# Reading the interface between a minibinder and a tail assembly chaperone

The target is a tail assembly chaperone: MSIKDLIAKQRAELETVVEQGVDVVLGGELVTLTFSKALPDEWDALMATNPPRQGVKGDAAIGYNAKAVSRVYPNVSANGEKLDAETWGELFGVLDSVHRNNVEAVIWGINVNDALVQLVELGKARADQK

The starting design is a minibinder of 73 residues: MKYFEEENLTPKERFAQYLLEQMEKEMKDEPGYEEIIEKVLKEFKETGVLRLDMSNSKIRRAFGQAMNILDNQ

Predicted starting complex, target first:
Amino acid sequence: MSIKDLIAKQRAELETVVEQGVDVVLGGELVTLTFSKALPDEWDALMATNPPRQGVKGDAAIGYNAKAVSRVYPNVSANGEKLDAETWGELFGVLDSVHRNNVEAVIWGINVNDALVQLVELGKARADQK
Amino acid sequence: MKYFEEENLTPKERFAQYLLEQMEKEMKDEPGYEEIIEKVLKEFKETGVLRLDMSNSKIRRAFGQAMNILDNQ
């Protein structure tokens, strides 16, 4: 497969919806929040505009301000309805800490972890053929 | 459990240490949890990559708890 073929394949994979849901309690009700993977340029911009907070070791470990990226994340739905940025920011602002932590974890998982998983899997497969 | 023997851990290694401890705490009642933890640790030591099944809610909670522990140091 040529590099041009691999580029086309990768471009088509960007159109695939990758998402993860999380249940939170909001106003005494169970709400399912769904987060969709950002496009690469969108994710890079989120990290660039929200750098790690000085002295916050968790931010240093992942390379960006976890709370800031989560609060402004653009691809959030609640019970199937996409939220605008203002509504999402208000929702995140009133979530209990445990729910905020889970949101931060989901955003990391779908935007950072998925690519790393593929790299490890393909590297193992290539090594095993030797 | 202590997963790294070094005294001076990088920020990512320190996060991995707390993450694996929280995974152990969250998952101890699941069959095969030690194997999952050993696999994550081995891959991290070999590649520098934390490969996590983030569809697993216990692993997501462990991630968030490890971040919170680091933020409060």

The site on the target is mostly helical. One patch runs from Val56 to Ile62 and includes Lys57, Gly58, Ala60 and Ala61. Another stretches from Val98 to Lys124, setting the large ring of Trp108 among small residues such as Ala105 and Gly109, with Asn113, Leu116 and Val120 farther along. Strand residues Gln20 and Val22 also belong to the site.

Every structure described here, and every gain, loss or lack of change in binding, is estimated by computation rather than measured. Each mutant is compared with its parent, the best design up to that point.

## 1. L52Y

What happens when Leu52, in the binder's loop, becomes tyrosine? L52Y is predicted to diminish binding. The leucine rests against target Trp108 while its backbone hydrogen-bonds to target Asn113. With tyrosine, the binder cannot be placed reliably on the target. A longer, rigid side chain may not fit beside the tryptophan, and Leu52 stays.

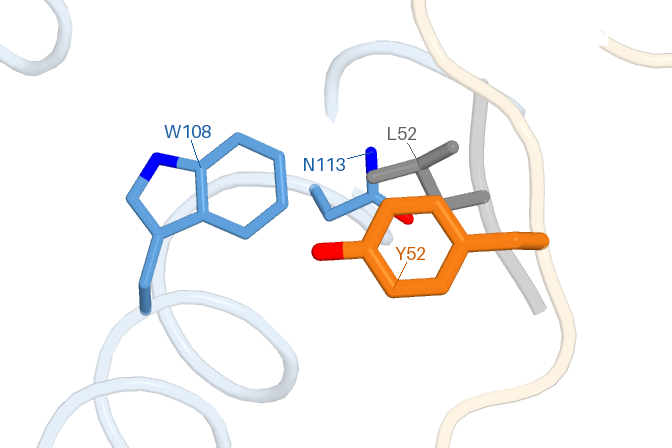
L52Y is shown with the old side chain in gray, the new one in orange, and target Trp108 and Asn113 in blue. In every panel, a dashed line is a polar contact in that particular model; the text follows the consensus of the predictions, so the two can differ.

## 2. L50Y

How does tyrosine fare two residues earlier in the loop? Predicted binding diminishes with L50Y. Binder Leu50 only grazes target Trp108 and Asn113, and the mutant has no dependable bound arrangement. Such light contacts do not explain the loss, though the leucine might help shape the loop. The parent is kept.

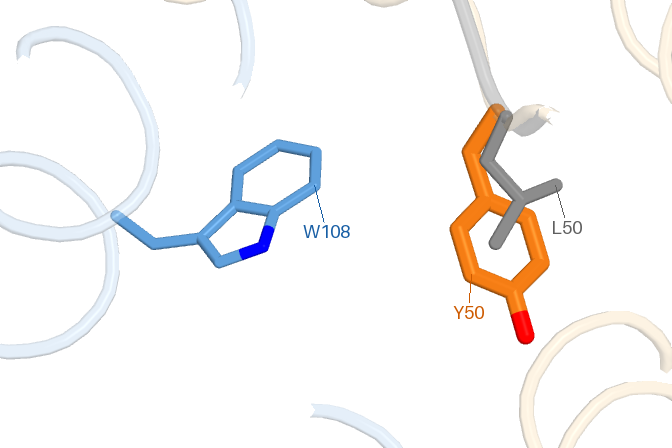
L50Y is shown beside target Trp108.

## 3. M54F

What if the binder's Met54 gives way to phenylalanine? M54F is expected to diminish binding. Methionine lies across target Ala105, Trp108 and Gly109, where small residues leave room beside a large one. The mutant's placement is uncertain, but a flexible chain plausibly follows that surface better than a flat ring can. Met54 remains.

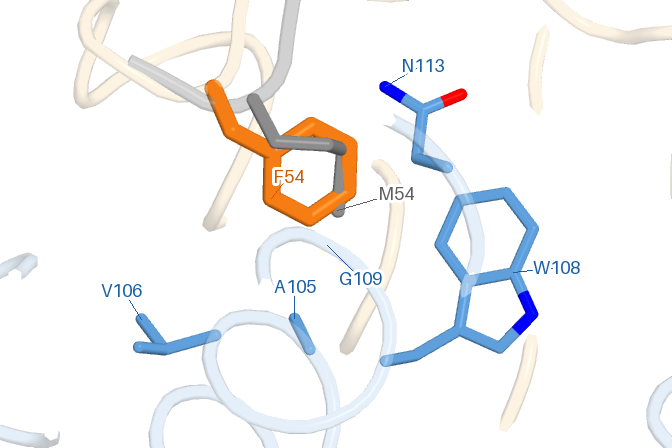
M54F appears with target Ala105, Val106, Trp108, Gly109 and Asn113.

## 4. D71F

What does phenylalanine do in place of Asp71, in the binder's third helix? D71F diminishes predicted binding. The aspartate touches target Val56 and hydrogen-bonds to the backbone of target Gly58, although it sits near the like charge of target Asp59. Phenylalanine removes both the charge and the bonding group, and no trustworthy complex emerges. The hydrogen bond may be worth more than the repulsion costs, and Asp71 is retained.

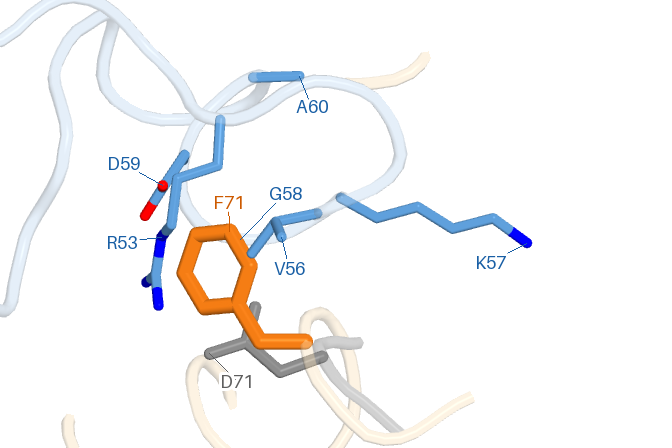
D71F, laid onto the parent's pose, is shown with target Arg53, Val56, Lys57, Gly58, Asp59 and Ala60.

## 5. R60T

What follows from shortening the binder's Arg60 to threonine? R60T leaves predicted binding about the same. From the third helix, arginine leans on target Val106, whereas threonine only brushes target Gln20, Asn102, Ala105 and Val106.

Elsewhere, binder Pro11 meets target Ala60, and binder Met54 gains a backbone hydrogen bond to target Gln20, but binder Arg14 approaches the like charge of target Lys57. These shifts may cancel out. The substitution is not carried forward.

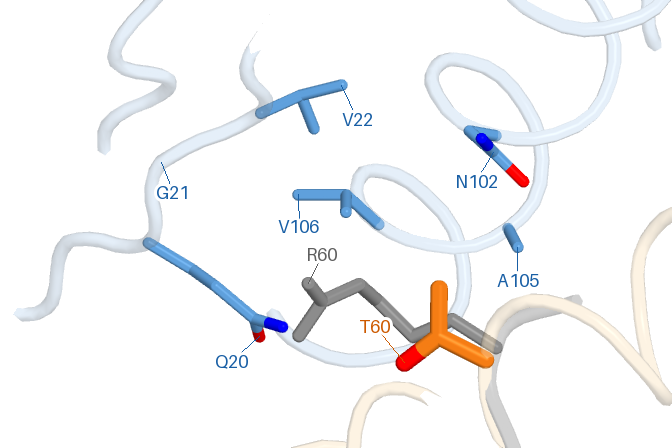
R60T is drawn with target Gln20, Val22, Asn102, Ala105 and Val106.

## 6. P11Y

How does the design respond to tyrosine at Pro11, in its first helix? P11Y is predicted to boost binding. Proline hardly reaches target Ala61, while tyrosine spreads over target Lys57, Ala60 and Ala61, whose methyl and methylene groups suit an aromatic ring.

Binder Gln73 also gains a backbone hydrogen bond to target Lys57, and binder Arg60 leaves target Val106 to touch Ala105 and hydrogen-bond to Asn102. The benefit may come from both the ring and these adjustments. This mutant becomes the parent.

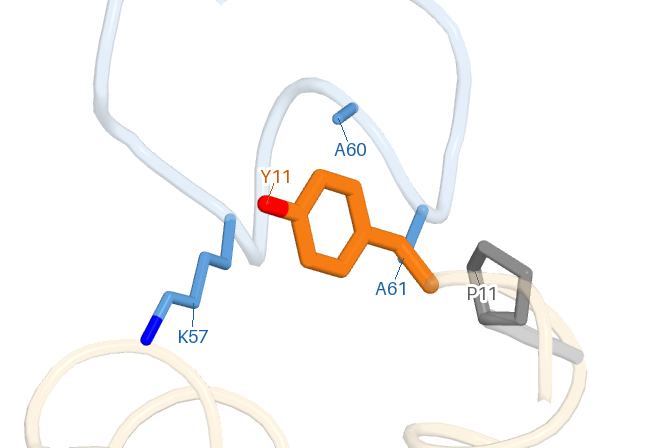
P11Y is shown against target Lys57, Ala60 and Ala61.

## 7. R51P

What happens when proline replaces Arg51 in the binder's loop? R51P gives a large boost to predicted binding. The arginine forms a salt bridge with target Glu121 in the starting design, but in the current parent it merely skims target Asn113. Proline is similarly light against target Val117. Meanwhile, binder Glu43 settles against target Val120, and binder Arg60 regains target Val106.

Proline's own contact cannot account for so large an effect. Its ring restricts the backbone, so it may hold the neighboring binder residues Val49 and Leu52 in a useful shape. R51P joins P11Y in the parent.

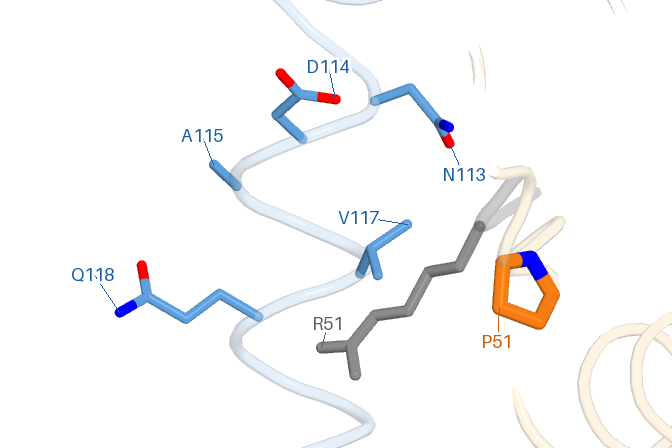
R51P appears with target Asn113, Asp114, Ala115, Val117 and Gln118.

## 8. N68H

What comes of exchanging Asn68, in the binder's third helix, for histidine? Computed binding diminishes with N68H. Neither side chain keeps a steady contact with the target, so the contacts offer no explanation. The parent keeps its asparagine.

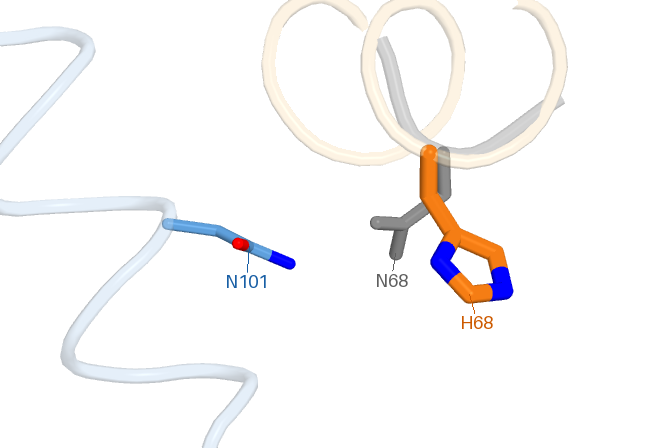
N68H is shown with target Asn101.

## 9. Y11P

What if the binder's Tyr11 returns to proline? With Y11P, predicted binding is essentially unchanged. Tyrosine's contacts with target Lys57 and Ala60 give way to a faint touch on Ala61, and binder Gln73 loses its backbone hydrogen bond to target Lys57. With Pro51 now in its loop, the binder may depend less on this patch, since a substitution's value can vary with its background. Tyr11 stays in the parent.

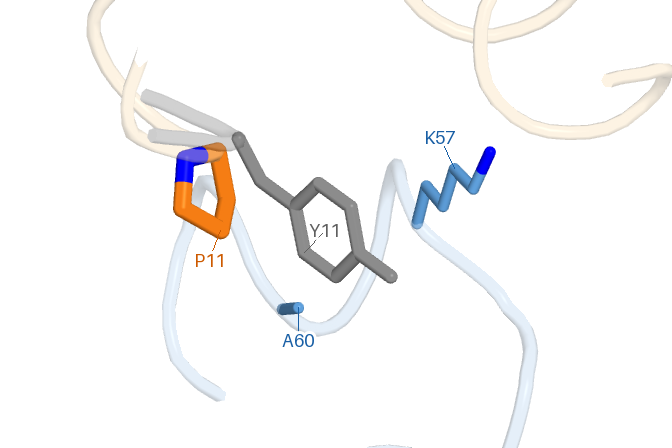
Y11P is drawn beside target Lys57 and Ala60.

## 10. R60V

How does valine do in place of the binder's Arg60? R60V makes little difference to modelled binding. Arginine hydrogen-bonds to target Asn102 and lies along Ala105 and Val106. Valine touches target Asn102 and Val106 without that bond, and binder Phe15 loses contact with target Ala61. Together with R60T, this suggests that neither arginine's length nor its charge is essential here. The parent is unchanged.

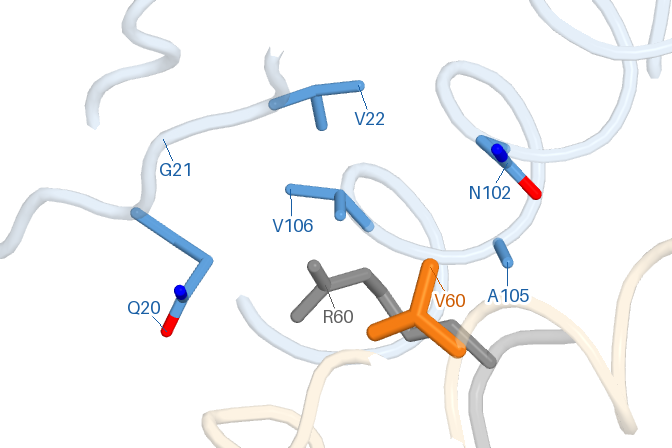
R60V is shown with target Gln20, Val22, Asn102, Ala105 and Val106.

## 11. L52F

What does phenylalanine do at the binder's Leu52? L52F is predicted to diminish binding sharply. The ring still meets target Trp108, but the backbone hydrogen bond to target Asn113 is gone, and binder Thr47 replaces binder Glu43 against target Val120. The bulkier side chain seems to displace the loop, a reading that also fits L52Y. Leucine is retained.

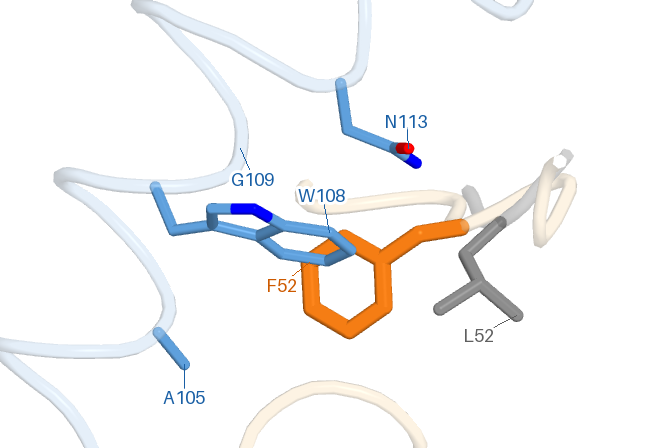
L52F appears among target Ala105, Trp108, Gly109 and Asn113.

## 12. D71H

What happens when the binder's Asp71 becomes histidine? Predicted binding is greatly diminished by D71H. Aspartate hydrogen-bonds to the backbone of target Gly58, whereas histidine simply rests against target Val56. A compact carboxylate is well suited to accepting bonds from backbone NH groups near the start of a helix, which may be why neither histidine nor phenylalanine can stand in for it. Asp71 stays.

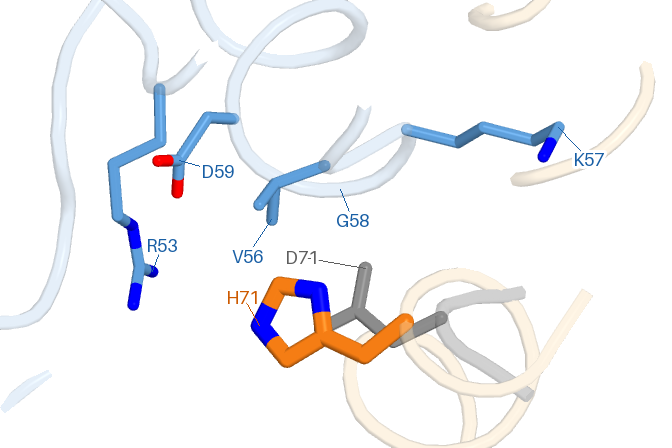
D71H is shown with target Arg53, Val56, Lys57, Gly58 and Asp59.

## 13. R61Y

What follows when Arg61, in the binder's third helix, becomes tyrosine? R61Y is expected to boost binding. Arginine has no lasting contact with the target, while tyrosine lies against target Val98. The ring probably extends the interface by covering that nonpolar side chain. R61Y is carried forward alongside P11Y and R51P.

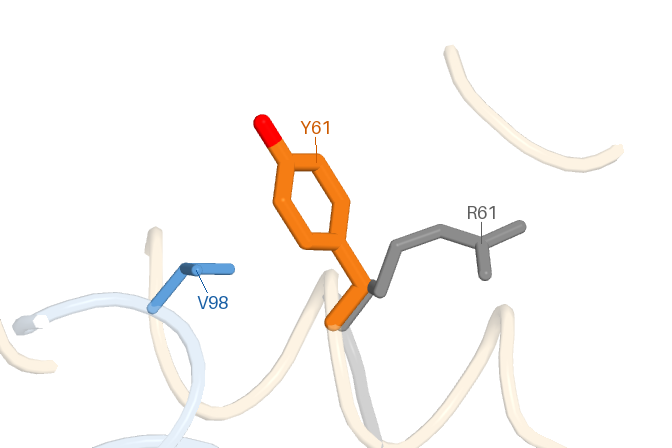
R61Y is drawn next to target Val98.

## 14. Y11F

What is the effect of removing the hydroxyl from the binder's Tyr11? Y11F diminishes computed binding. Tyrosine covers target Lys57, Ala60 and Ala61, and phenylalanine keeps Lys57 and Ala60 but loses Ala61. The hydroxyl may help seat the ring, although it cannot be a general requirement, because proline is tolerated. The parent keeps tyrosine.

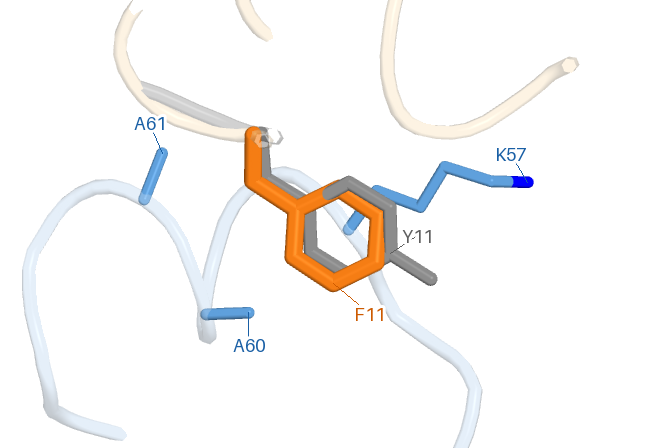
Y11F appears with target Lys57, Ala60 and Ala61.

## 15. L52P

How does proline fare at the binder's Leu52? L52P is predicted to diminish binding severely. Both the contact with target Trp108 and the backbone hydrogen bond to target Asn113 persist, while binder Tyr61 loses target Val98. The local contacts do not explain the size of the drop. Proline may fill the space less well or alter how the binder sits, and Leu52 remains.

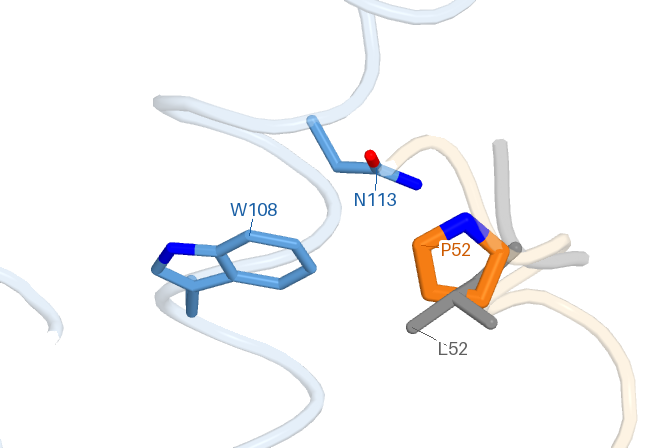
L52P is shown beside target Trp108 and Asn113.

## 16. Y11R

What if arginine takes the place of the binder's Tyr11? Modelled binding diminishes steeply with Y11R. Of tyrosine's contacts with target Lys57, Ala60 and Ala61, arginine retains only Ala60. Lost coverage alone is an unlikely cause, given the result with proline, so a positive charge near target Lys57 may add a penalty. The substitution is set aside.

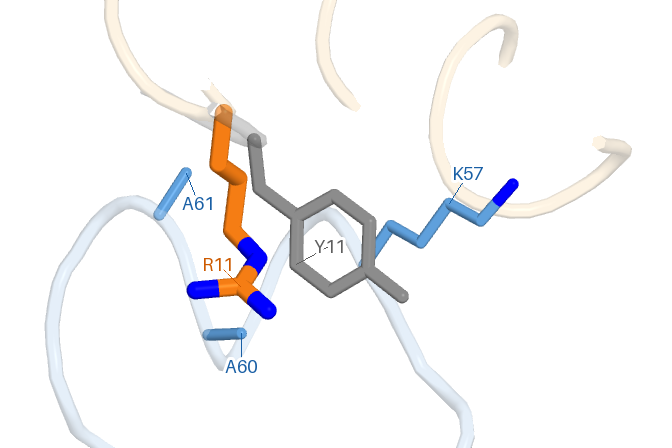
Y11R is drawn with target Lys57, Ala60 and Ala61.

## 17. Y11P

What does proline do at binder position 11 now that the parent carries Tyr61? Y11P leaves expected binding roughly level. Proline touches target Ala60 but gives up tyrosine's contacts with Lys57 and Ala61. Binder Gln73 loses its backbone hydrogen bond to target Lys57, while binder Leu50 gains one to target Asn113, perhaps in compensation. Tyr11 is kept.

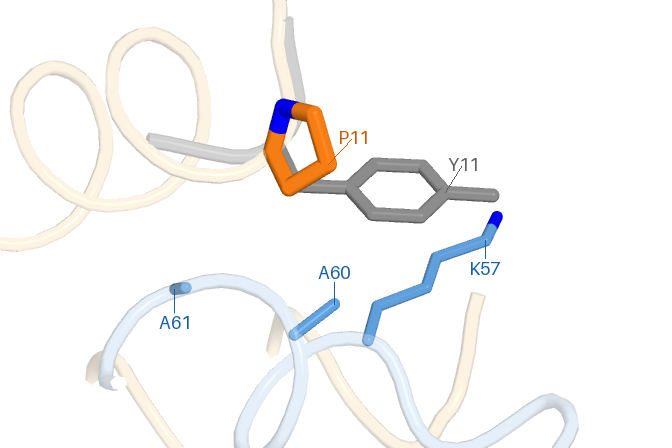
Y11P is shown against target Lys57, Ala60 and Ala61.

## 18. L70Y

What comes of placing tyrosine at Leu70, late in the binder's third helix? L70Y greatly diminishes predicted binding. Leucine nestles against target Lys57 and Gly58, where glycine's lack of a side chain allows a close approach. The mutant has no reliable position on the target, so crowding by the larger ring is only a plausible cause. Leu70 stays.

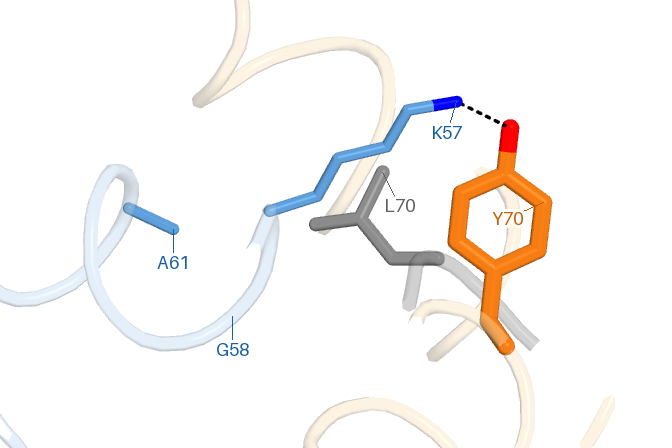
L70Y appears with target Lys57, Gly58 and Ala61.

## 19. E43Q

What happens when Glu43, in the binder's second helix, becomes glutamine? E43Q is predicted to diminish binding by a wide margin. Both side chains touch target Val120, but only glutamate forms a salt bridge with target Lys124. Because the two are nearly the same size and shape, the missing charge is the likely cause. Glu43 is retained.

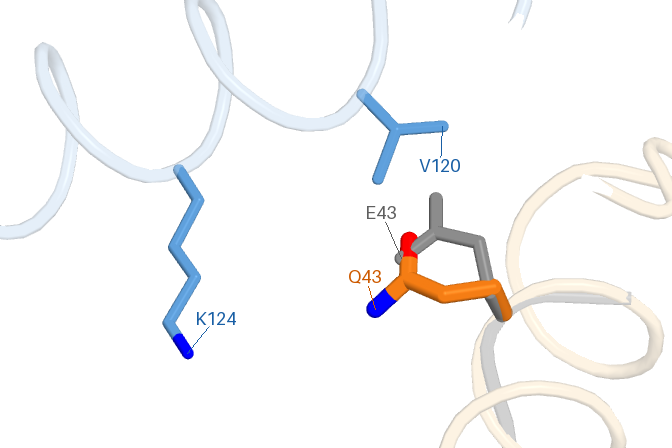
E43Q is shown with target Val120 and Lys124.

## What the target wants from a binder

The best design overall carries P11Y, R51P and R61Y. Its interface is modelled with confidence, and it is predicted to bind far better than the starting design.

Its sequence is: MKYFEEENLTYKERFAQYLLEQMEKEMKDEPGYEEIIEKVLKEFKETGVLPLDMSNSKIRYAFGQAMNILDNQ

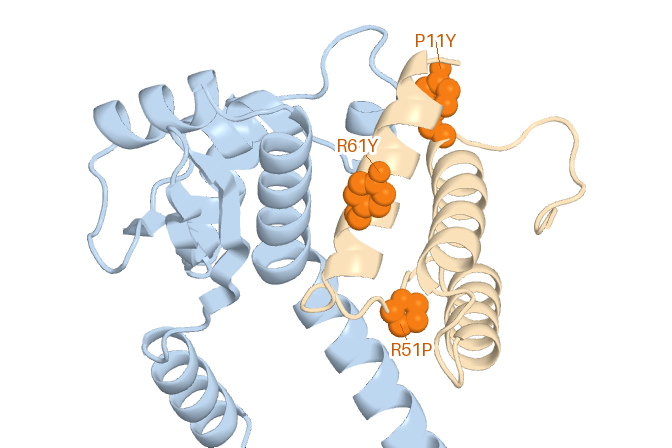
The whole final complex is shown with the target in pale blue, the binder in pale orange, and the side chains from P11Y, R51P and R61Y as orange spheres.

Around target Trp108, the predictions favor nonpolar, nonaromatic side chains in the binder's loop: Leu52, with its backbone bonded to target Asn113, and Met54. They disfavor the aromatic substitutions tried at binder positions 50, 52 and 54. Proline is strongly favored at 51, possibly for its effect on loop shape, and strongly disfavored at 52.

On either side, the predictions favor acidic binder residues with specific partners: Glu43 for target Lys124, and Asp71 for the backbone of target Lys57 and Gly58. Replacing either acid is predicted to be costly, as is enlarging binder Leu70 to tyrosine. Binder Phe15, Val49, Phe63 and Met67 supply further nonpolar contacts, though no mutant tests them.

Tyrosine is favored over arginine at binder position 61, where it reaches target Val98. At binder position 11, tyrosine and proline fare about equally once Pro51 is present, while phenylalanine and especially arginine are disfavored. Binder position 60 is more forgiving, with arginine, threonine and valine giving similar predicted binding.